# Substitutions in a minibinder against a DUF3846 protein

The target is a DUF3846 domain-containing protein from unclassified Caudoviricetes.

Target sequence: MTNRLAVLLRTDGTLDQIDLGKTDRQALDALYSAIGCSAVDMIAIAPNLHLWVDDEALLDQDFTVDDEGRVTASAAVPNRYAGAIVTAVTQSILGQELYGNVVFTAGADEEGNTMGLRSDFVGTLEGWVAKIQPLLDDEEG

Starting binder: SIFFNIKELAEILKNYSAKEIIENYSKNIEMVIELLKKLVEKYKDSESEKMLKSLLKGAESDDPEERGFVFVVLAIAKRRIEREQ

Predicted structure:
Amino acid sequence: MTNRLAVLLRTDGTLDQIDLGKTDRQALDALYSAIGCSAVDMIAIAPNLHLWVDDEALLDQDFTVDDEGRVTASAAVPNRYAGAIVTAVTQSILGQELYGNVVFTAGADEEGNTMGLRSDFVGTLEGWVAKIQPLLDDEEG
Amino acid sequence: SIFFNIKELAEILKNYSAKEIIENYSKNIEMVIELLKKLVEKYKDSESEKMLKSLLKGAESDDPEERGFVFVVLAIAKRRIEREQ
């Protein structure tokens, strides 16, 4: 069914499983669609756990409207669930926010190909989100 | 299960320089354990002792998820301190 499992984590804490497919092009297209961007960066947070983000996720950008009234650029929305999960996994407090929707994958194989997550890791991520959500709700009110 | 209160923890951490917390005590687990041990001793016999001991137990846990959760709690407390200053 799934060729290479990945997990999308949105800024509101919702999770979705996605399939990276079999090829690099399929994986990039899946990442672009899930994150909502045209270029991605990768952060290796553990040997077998990588995080994919919008290439401009660490930049503040103003909201821009084109001639048709469409949004062309906007201020990034912090992903505090992703930030907390990275903090937990790396056992290190981040010096800056992560922004936008993010995708978790496994690490790369010996040839540099992105690997899919084991299916039981979805439950691990769901567990983390459930533990983090009340902390963020209390803090932000 | 780790017992904590973010507001109470943030008040305690204000007694340490935010610079010291950010630069020295939140970078790895050994420094977090050292910080929590100092706080347990400083707040001995206070209302806060139970919470601080619970966080220390989490930081010393063999379970990496428990250790990681202590970092999340500290990160949120730190953000609260920074927002209130």

Every structure and binding effect here is a computed prediction, plausible perhaps, but never measured.

## Round 1: Phe71→Glu and Leu74→Asn

In the binder's fifth helix, Phe71 rests against the target's loop residues Gln91 and Ser92, while Leu74 grazes target Ile93. With both replaced, predicted binding is much weaker, and the starting design remains the baseline. No reliable bound arrangement emerges. Losing nonpolar surface beside the loop may be responsible, though the two effects cannot be separated.

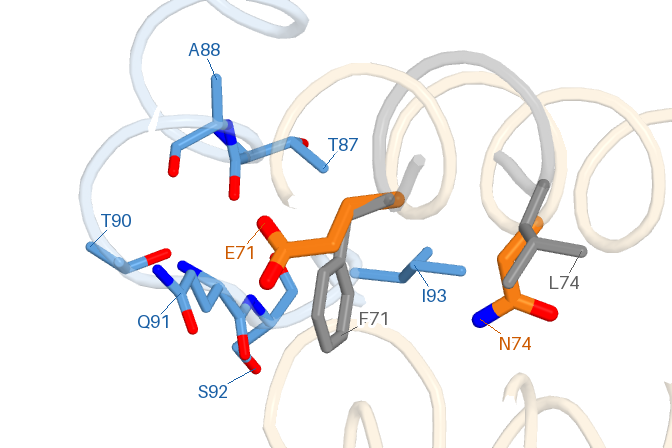
Phe71→Glu and Leu74→Asn, laid onto the earlier pose near target Gln91, Ser92 and Ile93, with old side chains gray, new ones orange and target residues blue. Here and below, any dashes link polar atoms that lie close in one sampled model; a bond that most other predictions lack is treated as absent in the text.

## Round 2: Phe71→Asn

This time only the binder's ring against target Gln91 and Ser92 is replaced. The substitution is predicted to be strongly deleterious and is dropped. The binder's placement becomes uncertain, suggesting that a small amide cannot supply the broad packing surface of phenylalanine.

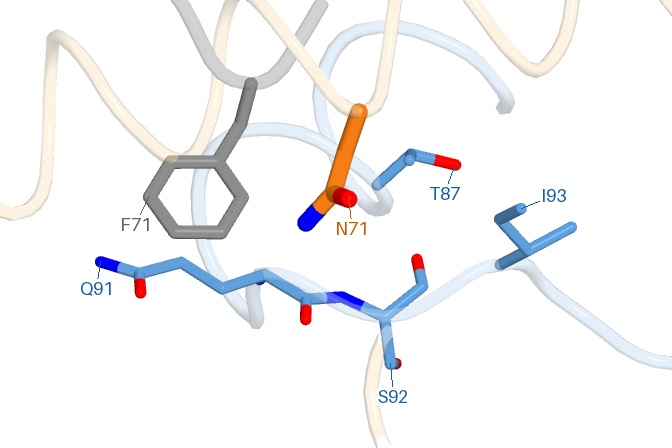
Phe71→Asn beside target Gln91, Ser92 and Ile93.

## Round 3: Val72→Leu

Binder Val72, also in the fifth helix, nestles against Ala84, Thr87 and Ala88 on a target helix. Leucine is predicted to impair binding severely, so valine stays. The variant has no dependable docking position. Since leucine is also hydrophobic, the likely problem is its length or shape.

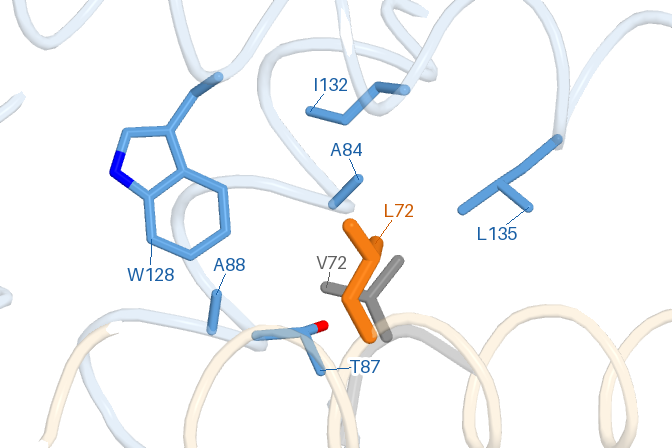
Val72→Leu near target Ala84, Thr87 and Ala88.

## Round 4: Glu65→Gln and Val72→Phe

Binder Glu65, in the same helix, lies against target Trp128, and Val72 meets the Ala84, Thr87 and Ala88 patch. Predicted affinity is far lower for the pair, which is discarded. The complex cannot be modelled with confidence. Crowding by the ring would fit the leucine result, but the lost charge may also contribute.

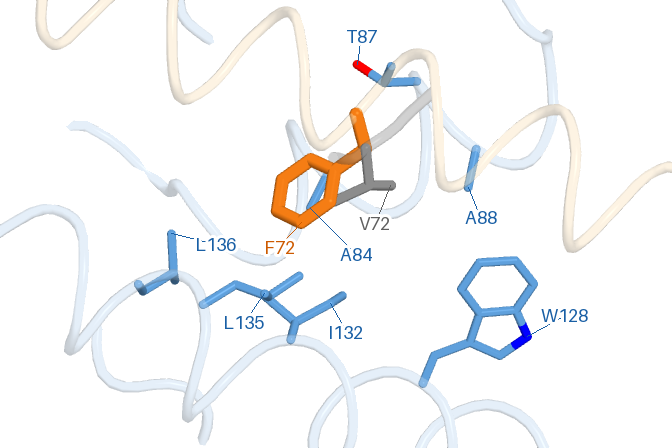
Val72→Phe among target Ala84, Thr87, Ala88 and Trp128.

## Round 5: Val72→Arg

A long, positive side chain replaces the binder valine that touches target Ala84, Thr87 and Ala88. This is predicted to weaken binding greatly, and the baseline stands. Again no trustworthy complex results. Arginine probably shares the size problem and adds the cost of burying a charge.

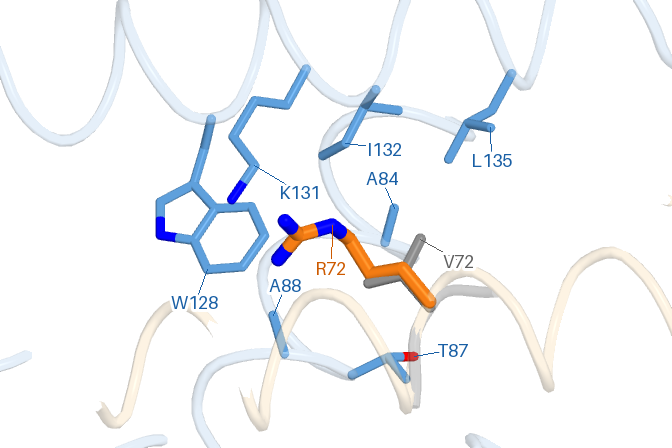
Val72→Arg, laid onto the earlier pose near target Ala84, Thr87 and Ala88.

## Round 6: Glu65→Tyr

The binder glutamate alongside target Trp128 becomes aromatic. Predicted binding is weaker, so Glu65 is retained. Tyrosine still meets Trp128 and also reaches target Thr124, so the packing does not explain the decline. Negative charge may be useful near the target's Lys131.

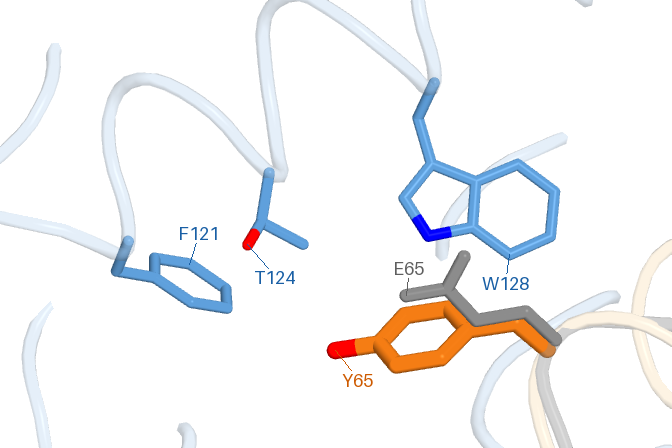
Glu65→Tyr with target Phe121, Thr124 and Trp128.

## Round 7: Gly68→Tyr

Gly68, in the binder's fifth helix, makes only glancing contact with target Ala88, Gln91 and Trp128. Tyrosine here is predicted to be highly deleterious and is rejected. No clear binding mode survives. Glycine probably lets the helix approach closely, leaving too little room for a ring.

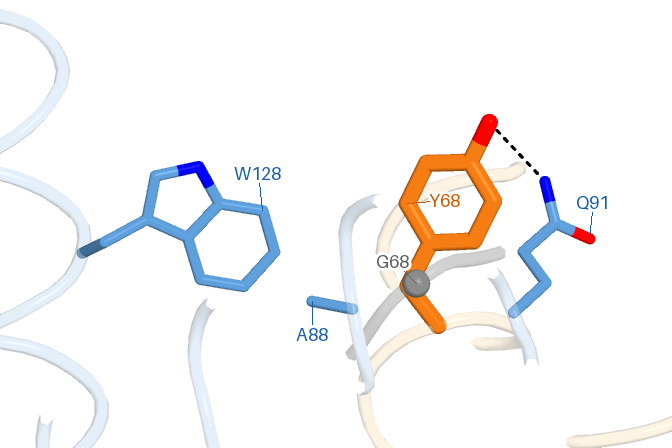
Gly68→Tyr among target Ala88, Gln91 and Trp128.

## Round 8: Ile2→Ser and Arg80→His

Binder Ile2, in the N-terminal loop, has no lasting target contact, and binder Arg80, in the fifth helix, only brushes target Glu139. Together the substitutions are predicted to improve binding, and both enter the baseline.

Ser2 remains uninvolved, while His80 packs against Glu139 and hydrogen-bonds to it. Binder Ile6 gains contact with target Leu135. Less favorably, binder Arg83 loses its hydrogen bond to the Glu139 backbone and approaches the target's like-charged Arg80. The shorter histidine may be better placed to engage Glu139, but neither substitution is tested alone.

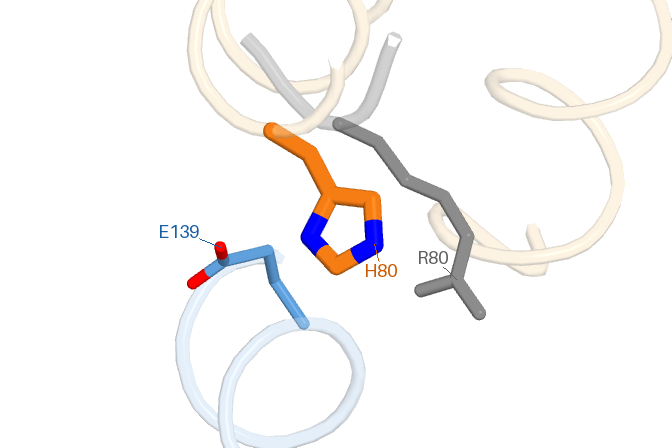
Arg80→His in the binder, next to target Glu139.

## Round 9: Val72→Leu

Leucine is tried on the updated baseline, where binder Val72 still contacts target Ala84, Thr87 and Ala88. Predicted affinity is much lower, and valine is kept. The binder again finds no convincing placement, supporting a tight steric limit at this site.

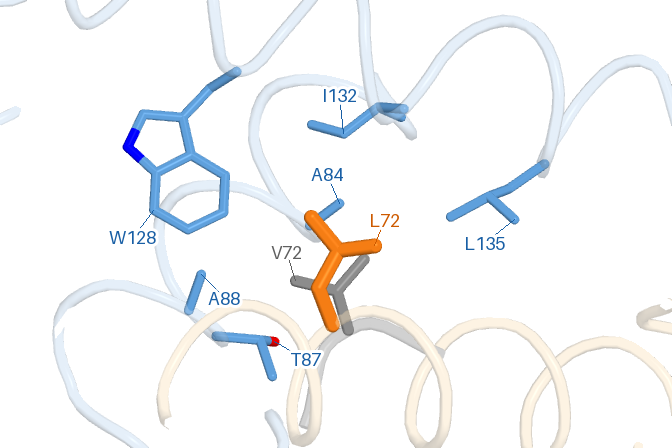
Val72→Leu facing target Ala84, Thr87 and Ala88.

## Round 10: Phe71→Asn

In the current baseline, binder Phe71 leans on target Gln91. Asparagine is predicted to impair binding greatly and is not adopted. It merely skims target Thr87, Gln91 and Ile93. Binder Ser26 loses its backbone hydrogen bond with Ile93, and binder Ile76 loses contact with target Glu139, although binder Arg79 gains a salt bridge there. The ring may help hold the neighboring contacts in register.

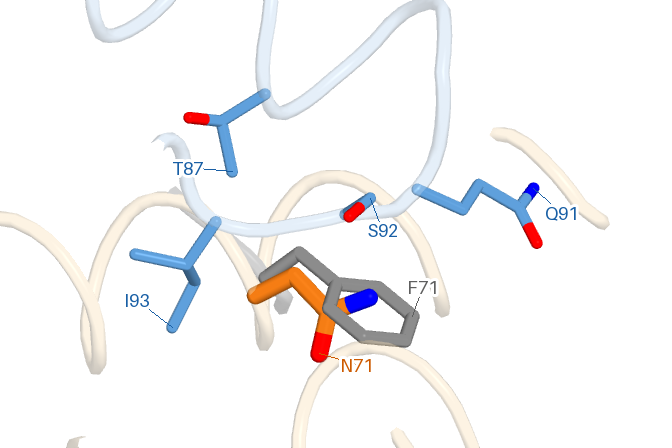
Phe71→Asn near target Thr87, Gln91 and Ile93.

## Round 11: Ser26→Ile and Glu65→Leu

Ser26, in a binder loop, touches target Ile93 and shares a backbone-to-backbone hydrogen bond with it. Binder Glu65 lies against target Trp128 and now forms a salt bridge with target Lys131. Replacing both makes predicted binding weaker, and the baseline is unchanged.

The new side chains still pack on Ile93 and Trp128, respectively, but the hydrogen bond and salt bridge disappear. Either loss could matter, and new contacts from binder Ser2 to target Pro134 and Leu135 evidently do not compensate.

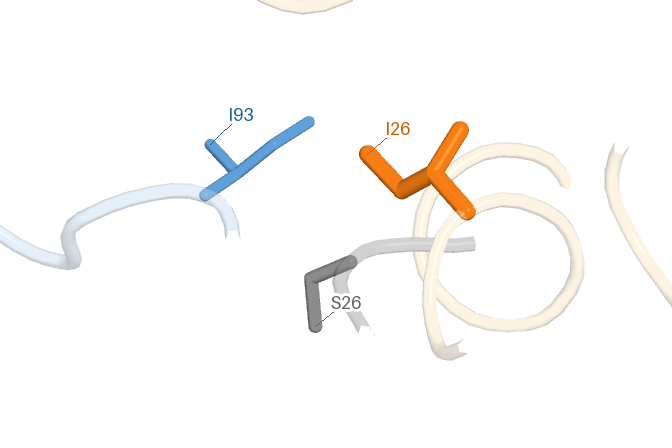
Ser26→Ile beside target Ile93.

## Round 12: Phe4→Tyr and Glu65→Arg

Phe4, in the binder's N-terminal loop, lightly touches target Leu135 and Asp138, while binder Glu65 engages target Trp128 and Lys131. The combination is predicted to weaken binding sharply and is set aside.

Tyr4 packs against Leu135, which binder Ile6 no longer contacts. Arg65 keeps the Trp128 contact but cannot form the salt bridge. Reversing the charge near a lysine is a plausible cause, though the share due to Tyr4 is unknown.

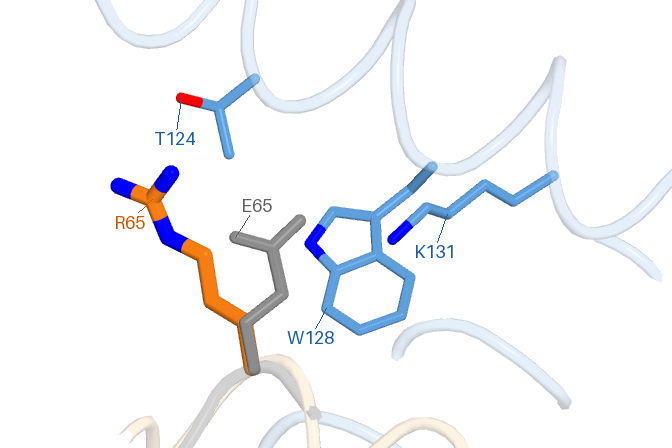
Glu65→Arg with target Thr124, Trp128 and Lys131.

## Round 13: Arg67→His

Arg67, in the binder's fifth helix, has marginal contact with target Gln91. With histidine, predicted affinity is lower, so arginine stays. His67 is just as marginal. Elsewhere, binder His80 loses its packing on target Glu139 while binder Phe71 gains contact with target Ile93. These shifts offer no clear explanation.

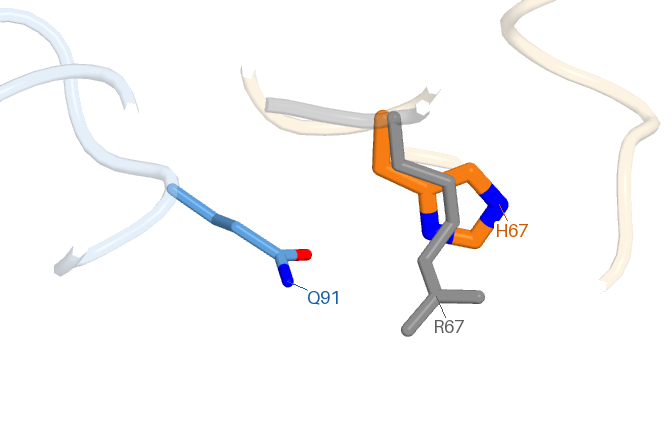
Arg67→His near target Gln91.

## Round 14: Lys27→Asn

Lys27, in a binder loop, rests on target Ser92. Asparagine is predicted to be beneficial and joins the baseline. It keeps the same contact, so the interface does not reveal why. The shorter, neutral side chain may suit the loop's conformation.

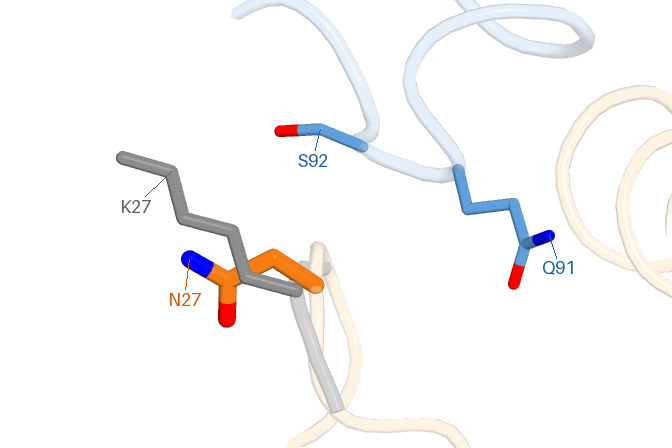
Lys27→Asn beside target Gln91 and Ser92.

## Round 15: Gly68→Glu

A charged side chain replaces the binder glycine that skirts target Ala88, Gln91 and Trp128. Predicted binding is far weaker, and glycine remains. Glu68 presses against all three, while binder Glu65, Val72 and Ile76 lose their packing on target Trp128, Thr87 and Glu139, respectively. Other contacts form, but the added bulk appears to unseat the helix, consistent with the tyrosine result.

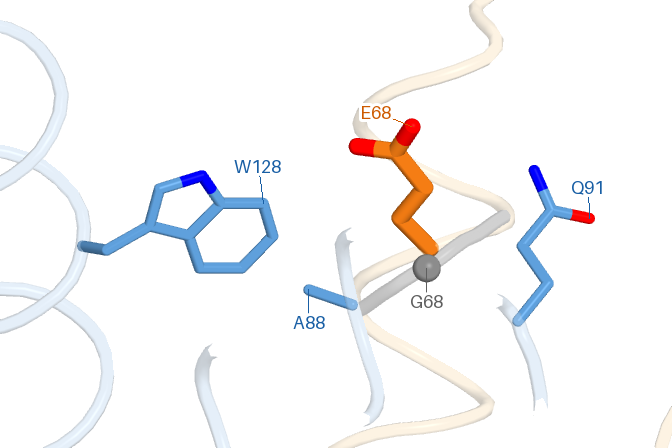
Gly68→Glu among target Ala88, Gln91 and Trp128.

## Round 16: Ser26→Leu and Phe71→His

Binder Ser26 holds target Ile93 through packing and a backbone hydrogen bond, and binder Phe71 contacts target Gln91. This pair is predicted to be strongly deleterious, so neither is carried forward.

Both packing contacts persist, but position 26 loses its hydrogen bond. Binder Asn27 bonds to the Ile93 backbone instead and leaves target Ser92. A bulkier residue may distort the binder loop, and histidine may be too polar to replace phenylalanine, but their contributions are unresolved.

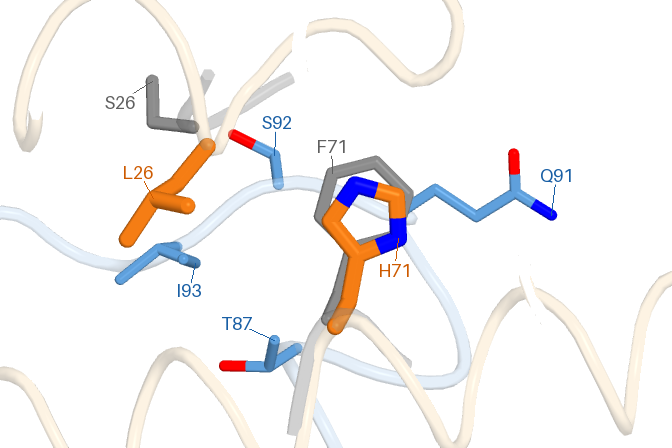
Phe71→His and Ser26→Leu near target Gln91, Ser92 and Ile93.

## Round 17: Ser26→Gly

Binder Ser26, which packs against target Ile93 and pairs with its backbone, loses its side chain. The substitution is predicted to strengthen binding and becomes part of the baseline. Gly26 gives up the packing but keeps the hydrogen bond, the reverse of isoleucine and leucine. Backbone geometry therefore seems to matter most here, and glycine's flexibility may accommodate it.

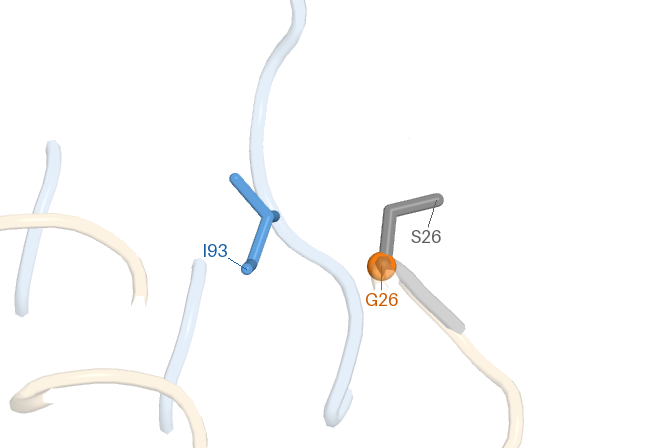
Ser26→Gly next to target Ile93.

## Round 18: Ala75→Tyr

Ala75, in the binder's fifth helix, sits against target Ile93. Tyrosine is predicted to impair binding, leaving the baseline intact. The ring adds contacts with target Gly83, Ala84, Thr87 and Leu94. However, binder Val72 loses Thr87, and binder Arg79 trades its salt bridge with target Glu97 for a hydrogen bond to the target Gly95 backbone. The larger residue may displace interactions worth more than those it creates.

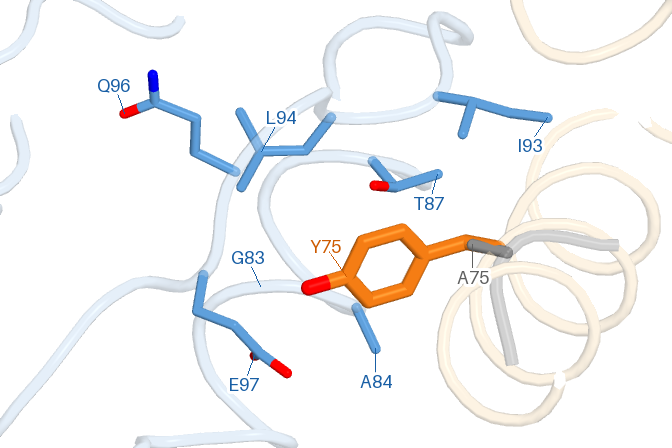
Ala75→Tyr among target Ala84, Thr87, Ile93 and Leu94.

## What the predictions favor

The best design carries Ile2→Ser, Ser26→Gly, Lys27→Asn and Arg80→His. Its predicted binding is much stronger than the starting design's, and its interface is modelled with confidence.

Final binder: SSFFNIKELAEILKNYSAKEIIENYGNNIEMVIELLKKLVEKYKDSESEKMLKSLLKGAESDDPEERGFVFVVLAIAKRHIEREQ

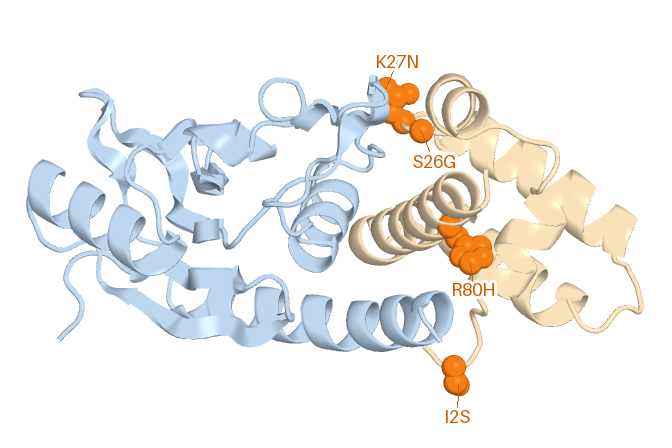
The whole final complex, with the target pale blue, the binder pale orange and side chains that differ from the start as orange spheres.

The predictions favor a closely seated fifth helix, with binder Gly68 leaving clearance, compact Val72 against target Ala84, Thr87 and Ala88, and small Ala75 against target Ile93. Binder Phe71 supplies a nonpolar ring beside target Gln91. Binder Phe69, Ile76 and Ile6, none of them varied, cover the target helix around Leu135.

Around this core, the predictions favor a negative residue at binder position 65 near target Lys131, and Arg67, which hydrogen-bonds to target Gln91 in the final model. Glycine at 26 preserves backbone pairing with target Ile93, with asparagine beside it at 27. Binder His80, introduced together with Ser2, joins binder Arg83 in engaging target Glu139.

The changes to avoid are added bulk at binder positions 68, 72 and 75, polar replacements for Phe71, and probably large side chains at 26 or loss of the charge at 65. Extra contacts bring no predicted benefit here when they disturb the existing fit.